# An arginine and its neighboring loops: a minibinder for a cofactor biosynthesis domain

An arginine on a surface loop is the most distinctive residue of this site, offering both a positive charge and hydrogen-bond donors. It belongs to the target, a dinitrogenase iron-molybdenum cofactor biosynthesis domain-containing protein from the Chryseobacterium group. Binding was never measured; every structure and outcome here was computed.

Target sequence: MTKIIIPTNDRETIAIHIGRCLELAIYTLDKRNIIALEFAKRNHSQPDRKGATKKSGVDCGHQELIRLFADADQIMYYAMGKNLKKLLDQNSLPYQKVNSLYLTEIIKQFAKEI

Starting binder, a helical design of 72 residues: SPEEAEAEFERLMGQVAAIEAEFPPNEDADRRFNREAVRLSRLFKETGSVALVEREFEAFLAEERRRLREQQ

A model of the two together, with the target as the first chain:
Amino acid sequence: MTKIIIPTNDRETIAIHIGRCLELAIYTLDKRNIIALEFAKRNHSQPDRKGATKKSGVDCGHQELIRLFADADQIMYYAMGKNLKKLLDQNSLPYQKVNSLYLTEIIKQFAKEI
Amino acid sequence: SPEEAEAEFERLMGQVAAIEAEFPPNEDADRRFNREAVRLSRLFKETGSVALVEREFEAFLAEERRRLREQQ
Repeated sequence: MTKIIIPTNDRETIAIHIGRCLELAIYTLDKRNIIALEFAKRNHSQPDRKGATKKSGVDCGHQELIRLFADADQIMYYAMGKNLKKLLDQNSLPYQKVNSLYLTEIIKQFAKEI
Repeated sequence: SPEEAEAEFERLMGQVAAIEAEFPPNEDADRRFNREAVRLSRLFKETGSVALVEREFEAFLAEERRRLREQQ
């Protein structure tokens, strides 16, 4: 089974900046077939939210994303900041730039390529 | 050429995302930026015009900057 993650703010289109996404769409594929779709909400999608500590040793928005990305076979993104990209590399997490905006088009194209 | 226009459009969309990141975190604004990106992509597909997309984005940014000033 294949786990594909796409950031989203409206459950229809990809969040333009993955680091600011409100949710993650989590697709599970069996071969080319989508067998599950889940949405994971973020508690730290916005920096400086009430109760969050900025850039401390406590989990910031990027550390939350790394945990949510665990075991992903691909993480699709439209735009990503350099710091998050470095963190993904450090954690050996796979990511792929896409230029399509609709979730259904992105996942359909991925399924065709496997 | 169509290939050059596509490349210009892609650079512009990268700028859209980079400019959003310069705004303070705000769920409503982030949703508006995302909706604008979709609208601009549709506009480019319909017209092939990066210049029109740039003009529309400039108008959107002016309104977003106005909203930010009024929140302060």

In the starting model this arginine, Arg20, formed a salt bridge with binder Asp30 and hydrogen bonds to the binder backbone at the end of helix 1 and in the following loop. Helix 1 also reached target Tyr78, while helix 2 lay along target Thr13, Ile14, Ile16 and Leu22. Each candidate was made from the current lead, the best design so far, and compared with it.

## Helix 1 and the target's Tyr78

The first candidate carried Glu10His, at a helix 1 position where glutamate only grazed target Asn99. The mutation was predicted to make a better binder, and this became the current lead. His10 hydrogen-bonded to target Tyr78 and rested against Asn99, probably because its ring supplied both a polar partner and a flat surface.

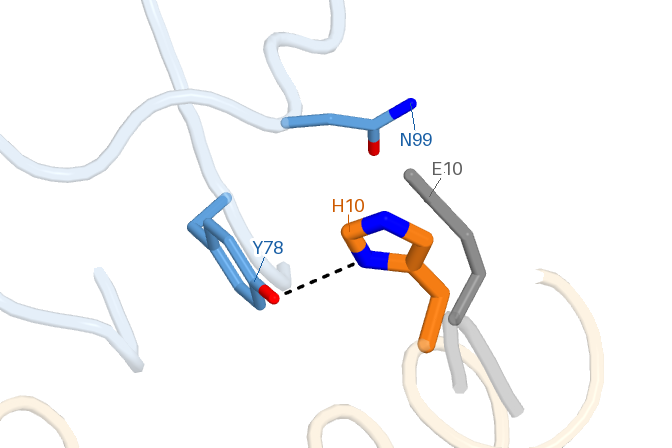
Glu10His beside target Tyr78 and Asn99, with the old side chain gray, the new one orange and target residues blue, as in all close-ups. Here and below, any dashes link polar atoms that lie close in one sampled model; some don't hold up in repeat predictions, and the text doesn't count them.

Met13Thr replaced a binder methionine that leaned on target Tyr78. The prediction classed it as strongly affinity-reducing, and it was dropped. Threonine still reached Tyr78, but contacts shifted elsewhere, with binder Ala17 leaving target Ile16 and binder Arg31 leaving target Leu22. A short, polar, β-branched residue plausibly suited both the helix and the aromatic ring less well.

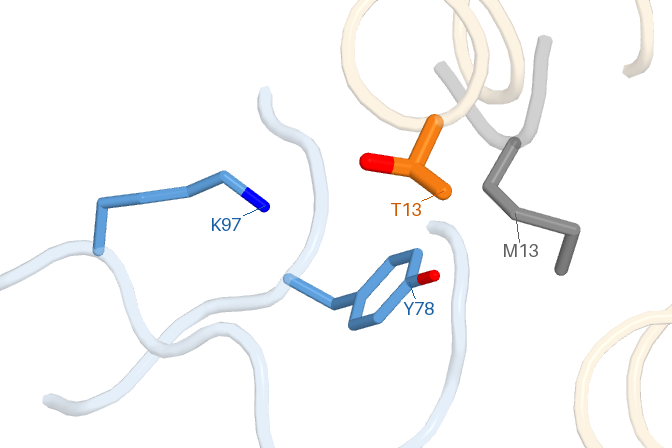
Met13Thr with target Tyr78 and Lys97.

## Around the target's Arg20

Phe23Gln altered a binder loop residue whose backbone hydrogen-bonded to Arg20. Predicted affinity did not depart from that of the current lead, so Phe23 stayed. Glutamine kept the same bond, as expected of a contact made by the main chain.

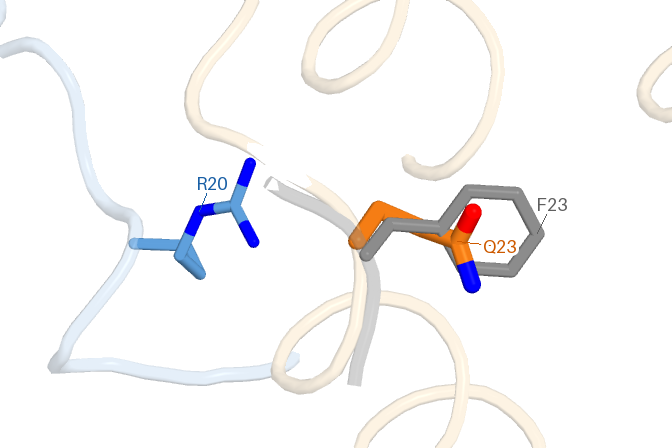
Phe23Gln with target Arg20.

Glu20Gln changed a helix 1 residue that also bound the target arginine through its backbone. This candidate ranked above the current lead in predicted binding and replaced it. Binder Gln20 kept the bond and now lay against the arginine, as did binder Pro25, although Pro24 lost its backbone bond there. Giving up an acid near an arginine may seem costly, but the glutamate had formed no salt bridge, and a neutral amide may have settled there more easily.

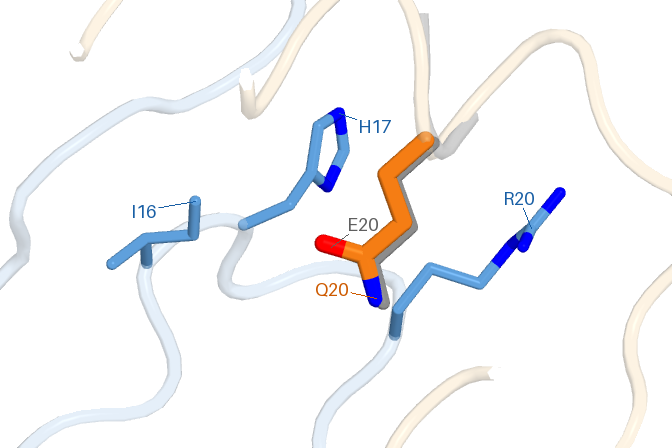
Glu20Gln with target Ile16, His17 and Arg20.

Glu27Asp shortened a helix 2 side chain that rested on target Leu22. It seemed to leave modelled affinity intact and was not adopted. Aspartate still touched Leu22, suggesting that the extra length was unnecessary; binder Arg31 lost a hydrogen bond to the backbone of target Asn9 without evident cost.

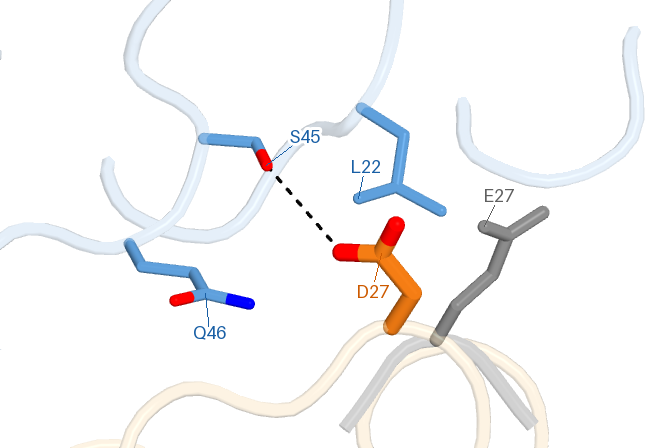
Glu27Asp with target Leu22, Ser45 and Gln46.

Asp30Ser/Ala37Gly changed two residues of helix 2: the salt-bridge partner of Arg20, and an alanine lying on target Ile16. The pair was predicted to make a far poorer binder and was discarded. Ser30 touched target Leu22 instead of the arginine, while Gly37 only brushed target Leu101. Loss of the charge pair, loss of nonpolar contact and a more flexible helix could all have contributed.

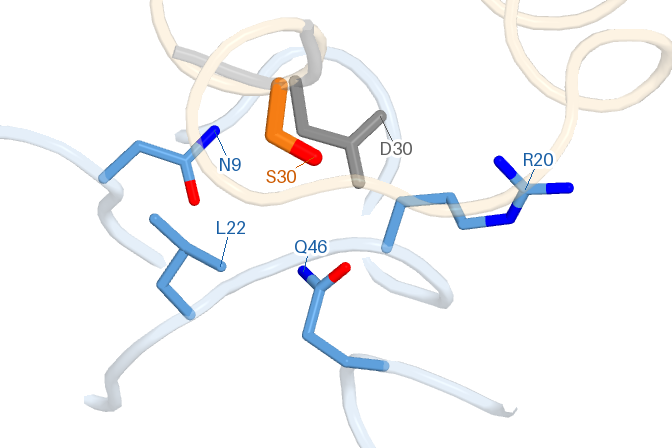
Asp30Ser with target Asn9, Arg20, Leu22 and Gln46.

## Where both helices meet the loops

Met13Pro/Ala21Met altered the binder's Tyr78 contact and a helix 1 alanine whose backbone bound Arg20. The model classed the pair as affinity-reducing, and the current lead stood. Pro13 touched target Tyr78 and Leu101, and Met21 lay against target His17 and Arg20, but the backbone bond at position 21 and the His10 bond to Tyr78 disappeared. Proline may have distorted the helix, though neither mutation was tested alone.

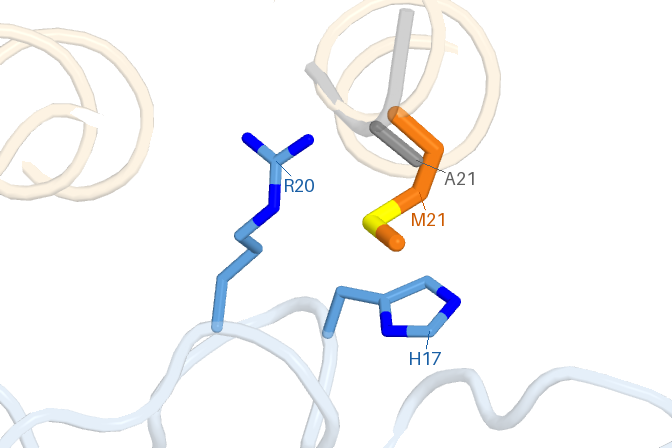
Ala21Met with target His17 and Arg20.

Met13Leu/Asn34Gln changed the same methionine together with a helix 2 asparagine, which touched target Ala15 and hydrogen-bonded to target Asn9 and the Ile14 backbone. Predicted affinity improved, and both mutations passed into the current lead. Leu13 touched target Tyr78 and Leu101. Gln34 lay against Asn9 and Ala15 while hydrogen-bonding to target Thr13 and the backbone of Ile14 and Ile16. The longer amide may have fitted this loop better, but this candidate alone could not apportion the gain.

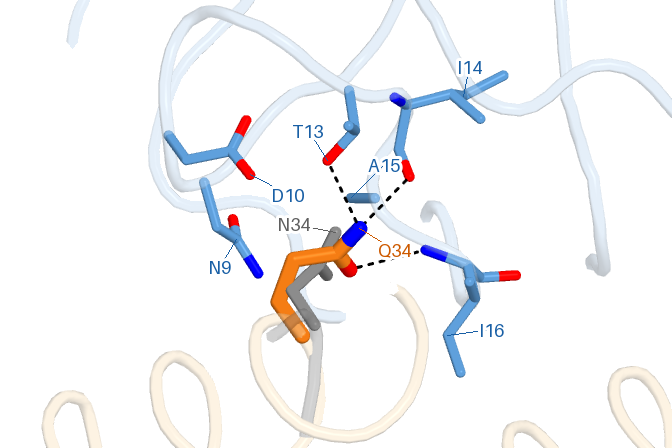
Asn34Gln with target Asn9, Asp10, Thr13, Ile14, Ala15 and Ile16.

Gln20Val/Gln34Lys replaced the binder glutamines facing the arginine and the Thr13–Ile16 stretch of the target. The candidate ranked far below the current lead in predicted binding and was set aside. The binder took a different pose, in which Val20 only skimmed target Ile16 and Tyr78. Lys34 bonded to Thr13 and the Ile14 backbone but not to that of Ile16. Lysine cannot accept hydrogen bonds as an amide does, which may have mattered, as may the loss of arginine contact at binder position 20.

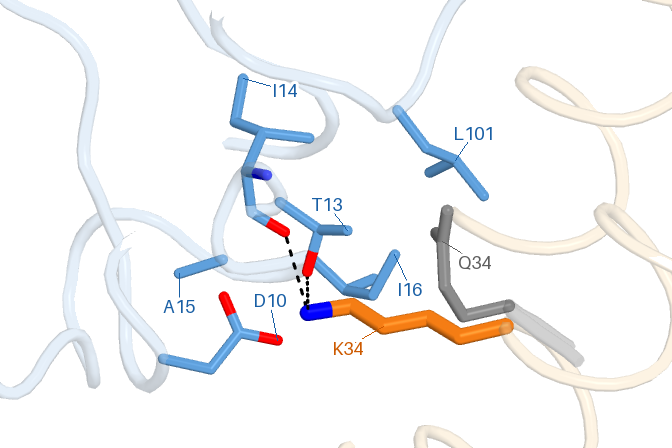
Gln34Lys, with the old binder laid onto the new pose, among target Asp10, Thr13, Ile14, Ala15, Ile16 and Leu101.

Leu13Val shortened the binder side chain spanning target Tyr78 and Leu101. It appeared to diminish predicted affinity, so leucine stayed. Valine touched Tyr78 and target Ile16 but no longer Leu101. Like threonine, it is short and β-branched, which suggested that nonpolar character alone was insufficient.

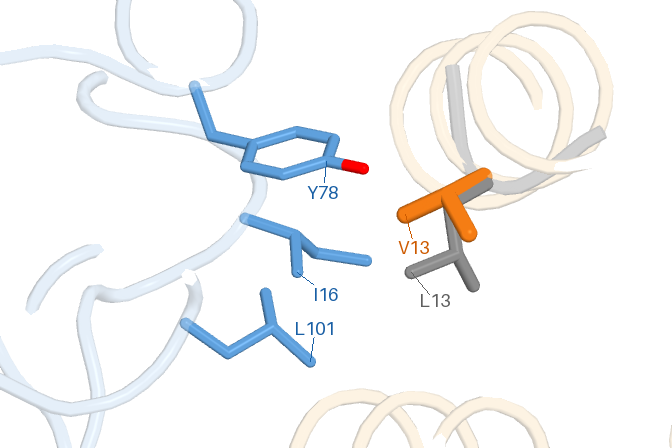
Leu13Val with target Ile16, Tyr78 and Leu101.

Glu27Ala/Gln34Arg changed the binder glutamate on target Leu22 and the glutamine bonded to the Thr13–Ile16 stretch. The result was predicted to be a much poorer binder and was not kept. The model could not place it reliably, so no new contacts could be assigned. Both candidates with a basic residue at position 34 had now fared badly, but each carried a second mutation.

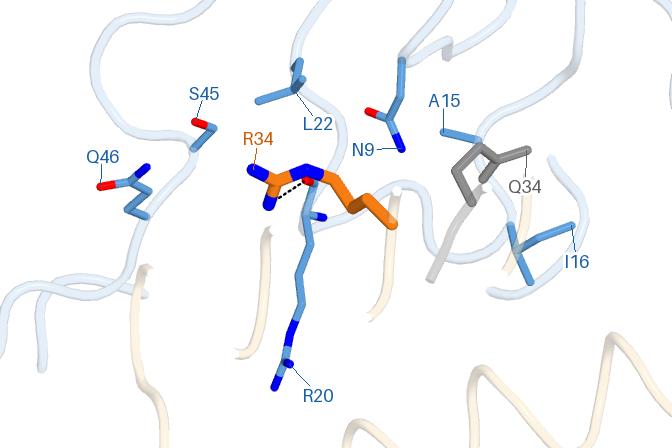
Gln34Arg with target Asn9, Ala15, Ile16, Arg20, Leu22, Ser45 and Gln46.

Leu13Glu/Pro24Ser replaced the binder leucine on Tyr78 and Leu101, and a loop proline in faint contact with target Arg20 and Arg49. The prediction placed it firmly in the affinity-reducing class, with a large loss, and it was dropped. Glu13 hydrogen-bonded to Tyr78 and the Ser24 backbone to Arg20, but binder His10 lost both Tyr78 and Asn99, and binder Val16 left target Ile16. The glutamate may have competed with His10 while bringing charge into a nonpolar patch; a looser loop could also have contributed.

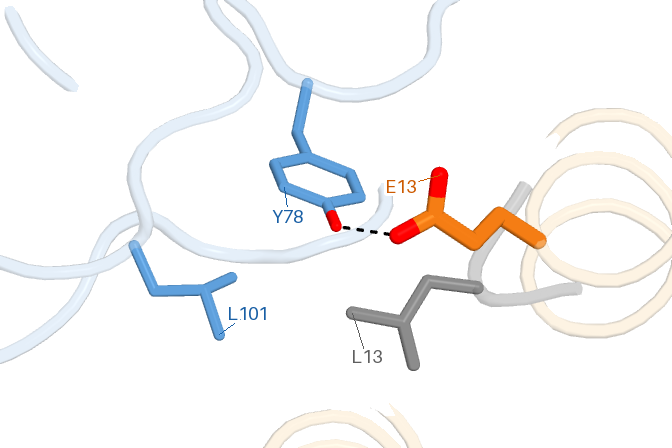
Leu13Glu with target Tyr78 and Leu101.

Ala17Tyr/Ala21Gly changed two helix 1 alanines, the first touching target Ile16 and His17, the second touching His17 and bonding to Arg20. Computed affinity declined, and both alanines were retained. Tyr17 lay against target His17, Ala79 and Met80 and hydrogen-bonded to the Gly81 backbone, while Gly21 kept only the arginine bond. Binder positions 16 and 17 both lost Ile16, so the bulky ring may have traded central contacts for outlying ones. Glycine may also have weakened the helix.

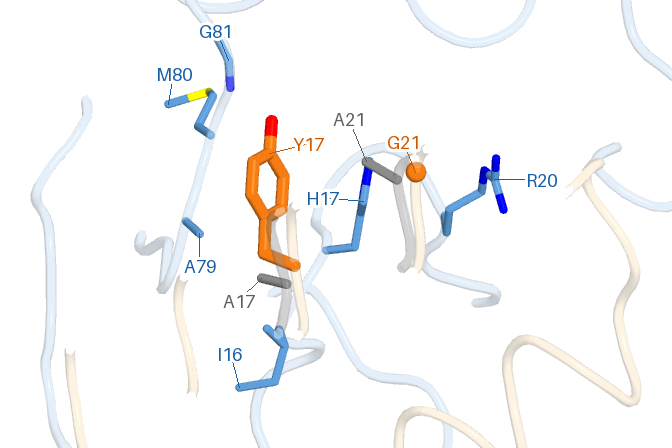
Ala17Tyr/Ala21Gly with target Ile16, His17, Arg20, Ala79, Met80 and Gly81.

## The rim and the Tyr78 patch

Arg42Lys altered a helix 2 residue that only just reached target Tyr102. It ranked alongside the current lead in predicted binding and was not taken up. Lysine made the same marginal contact, consistent with a position that contributed little.

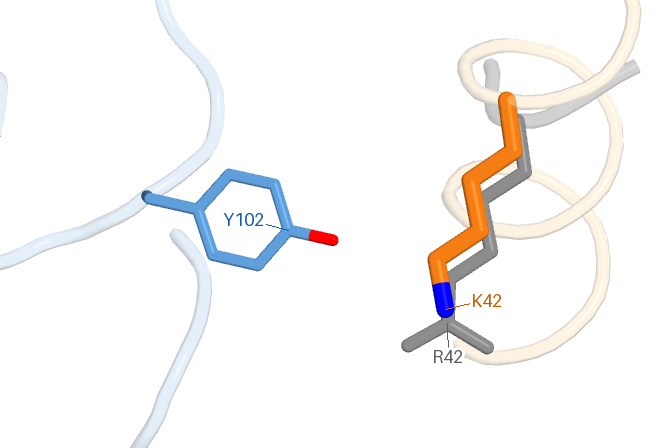
Arg42Lys with target Tyr102.

Asn26Gly/Val53Ala changed binder residues in the loop and helix 3, neither in steady contact with the target. Modelled affinity seemed unaffected, and the current lead stood. The replacements made no steady contact either, and the loss of binder Ala21's contact with target His17 had no apparent cost.

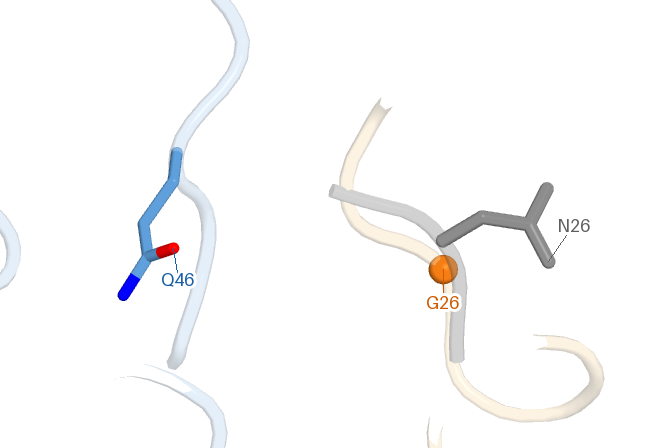
Asn26Gly with target Gln46.

Leu13Met restored the original residue where binder leucine touched Tyr78 and Leu101. It was predicted to give an equivalent binder, so leucine remained. Methionine touched only Tyr78, and the backbone of binder Ala21 lost its bond to Arg20. Because this candidate kept Gln34, it implied that Asn34Gln had supplied most of the earlier joint gain and that reaching Leu101 was not essential.

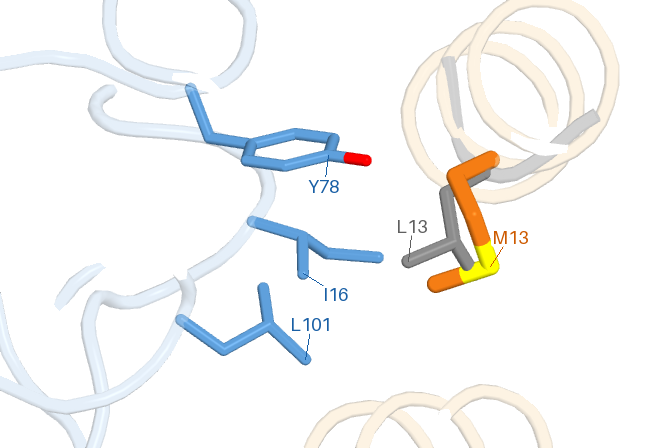
Leu13Met with target Ile16, Tyr78 and Leu101.

## What the site asks of a binder

The best design carried Glu10His/Met13Leu/Glu20Gln/Asn34Gln. Its predicted binding was far better than that of the starting design, and its interface was modelled with confidence.

Final sequence: SPEEAEAEFHRLLGQVAAIQAEFPPNEDADRRFQREAVRLSRLFKETGSVALVEREFEAFLAEERRRLREQQ

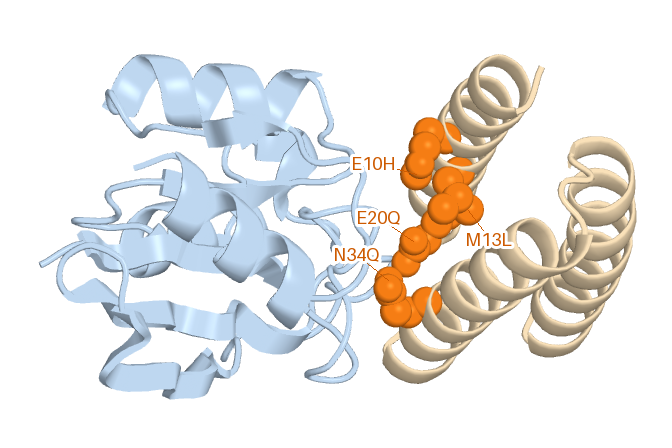
The whole final complex, with the target pale blue, the binder pale orange and side chains that differ from the start as orange spheres.

At target Tyr78, the predictions favored histidine at binder position 10 for hydrogen bonding, and leucine or methionine at 13 for nonpolar contact. Around target Arg20, they favored glutamine over glutamate at binder position 20, with backbone bonds from that region and a salt bridge from Asp30. Along the target's Thr13–Ile16 stretch, they favored glutamine at binder position 34, whose amide can both donate and accept hydrogen bonds. Binder Val16, Ala17 and Ala37 covered target Ile16 with small nonpolar side chains. Binder positions 23, 26, 27, 42 and 53 tolerated the mild or noncontacting mutations tried, without gain.

The clearest thing to avoid was a short, β-branched residue at position 13. With less certainty, because they came in pairs, the predictions also disfavored proline or glutamate at 13, valine at 20, a basic residue at 34, a bulky ring at 17, glycine at 21 or 37, and removal of the acid at 30.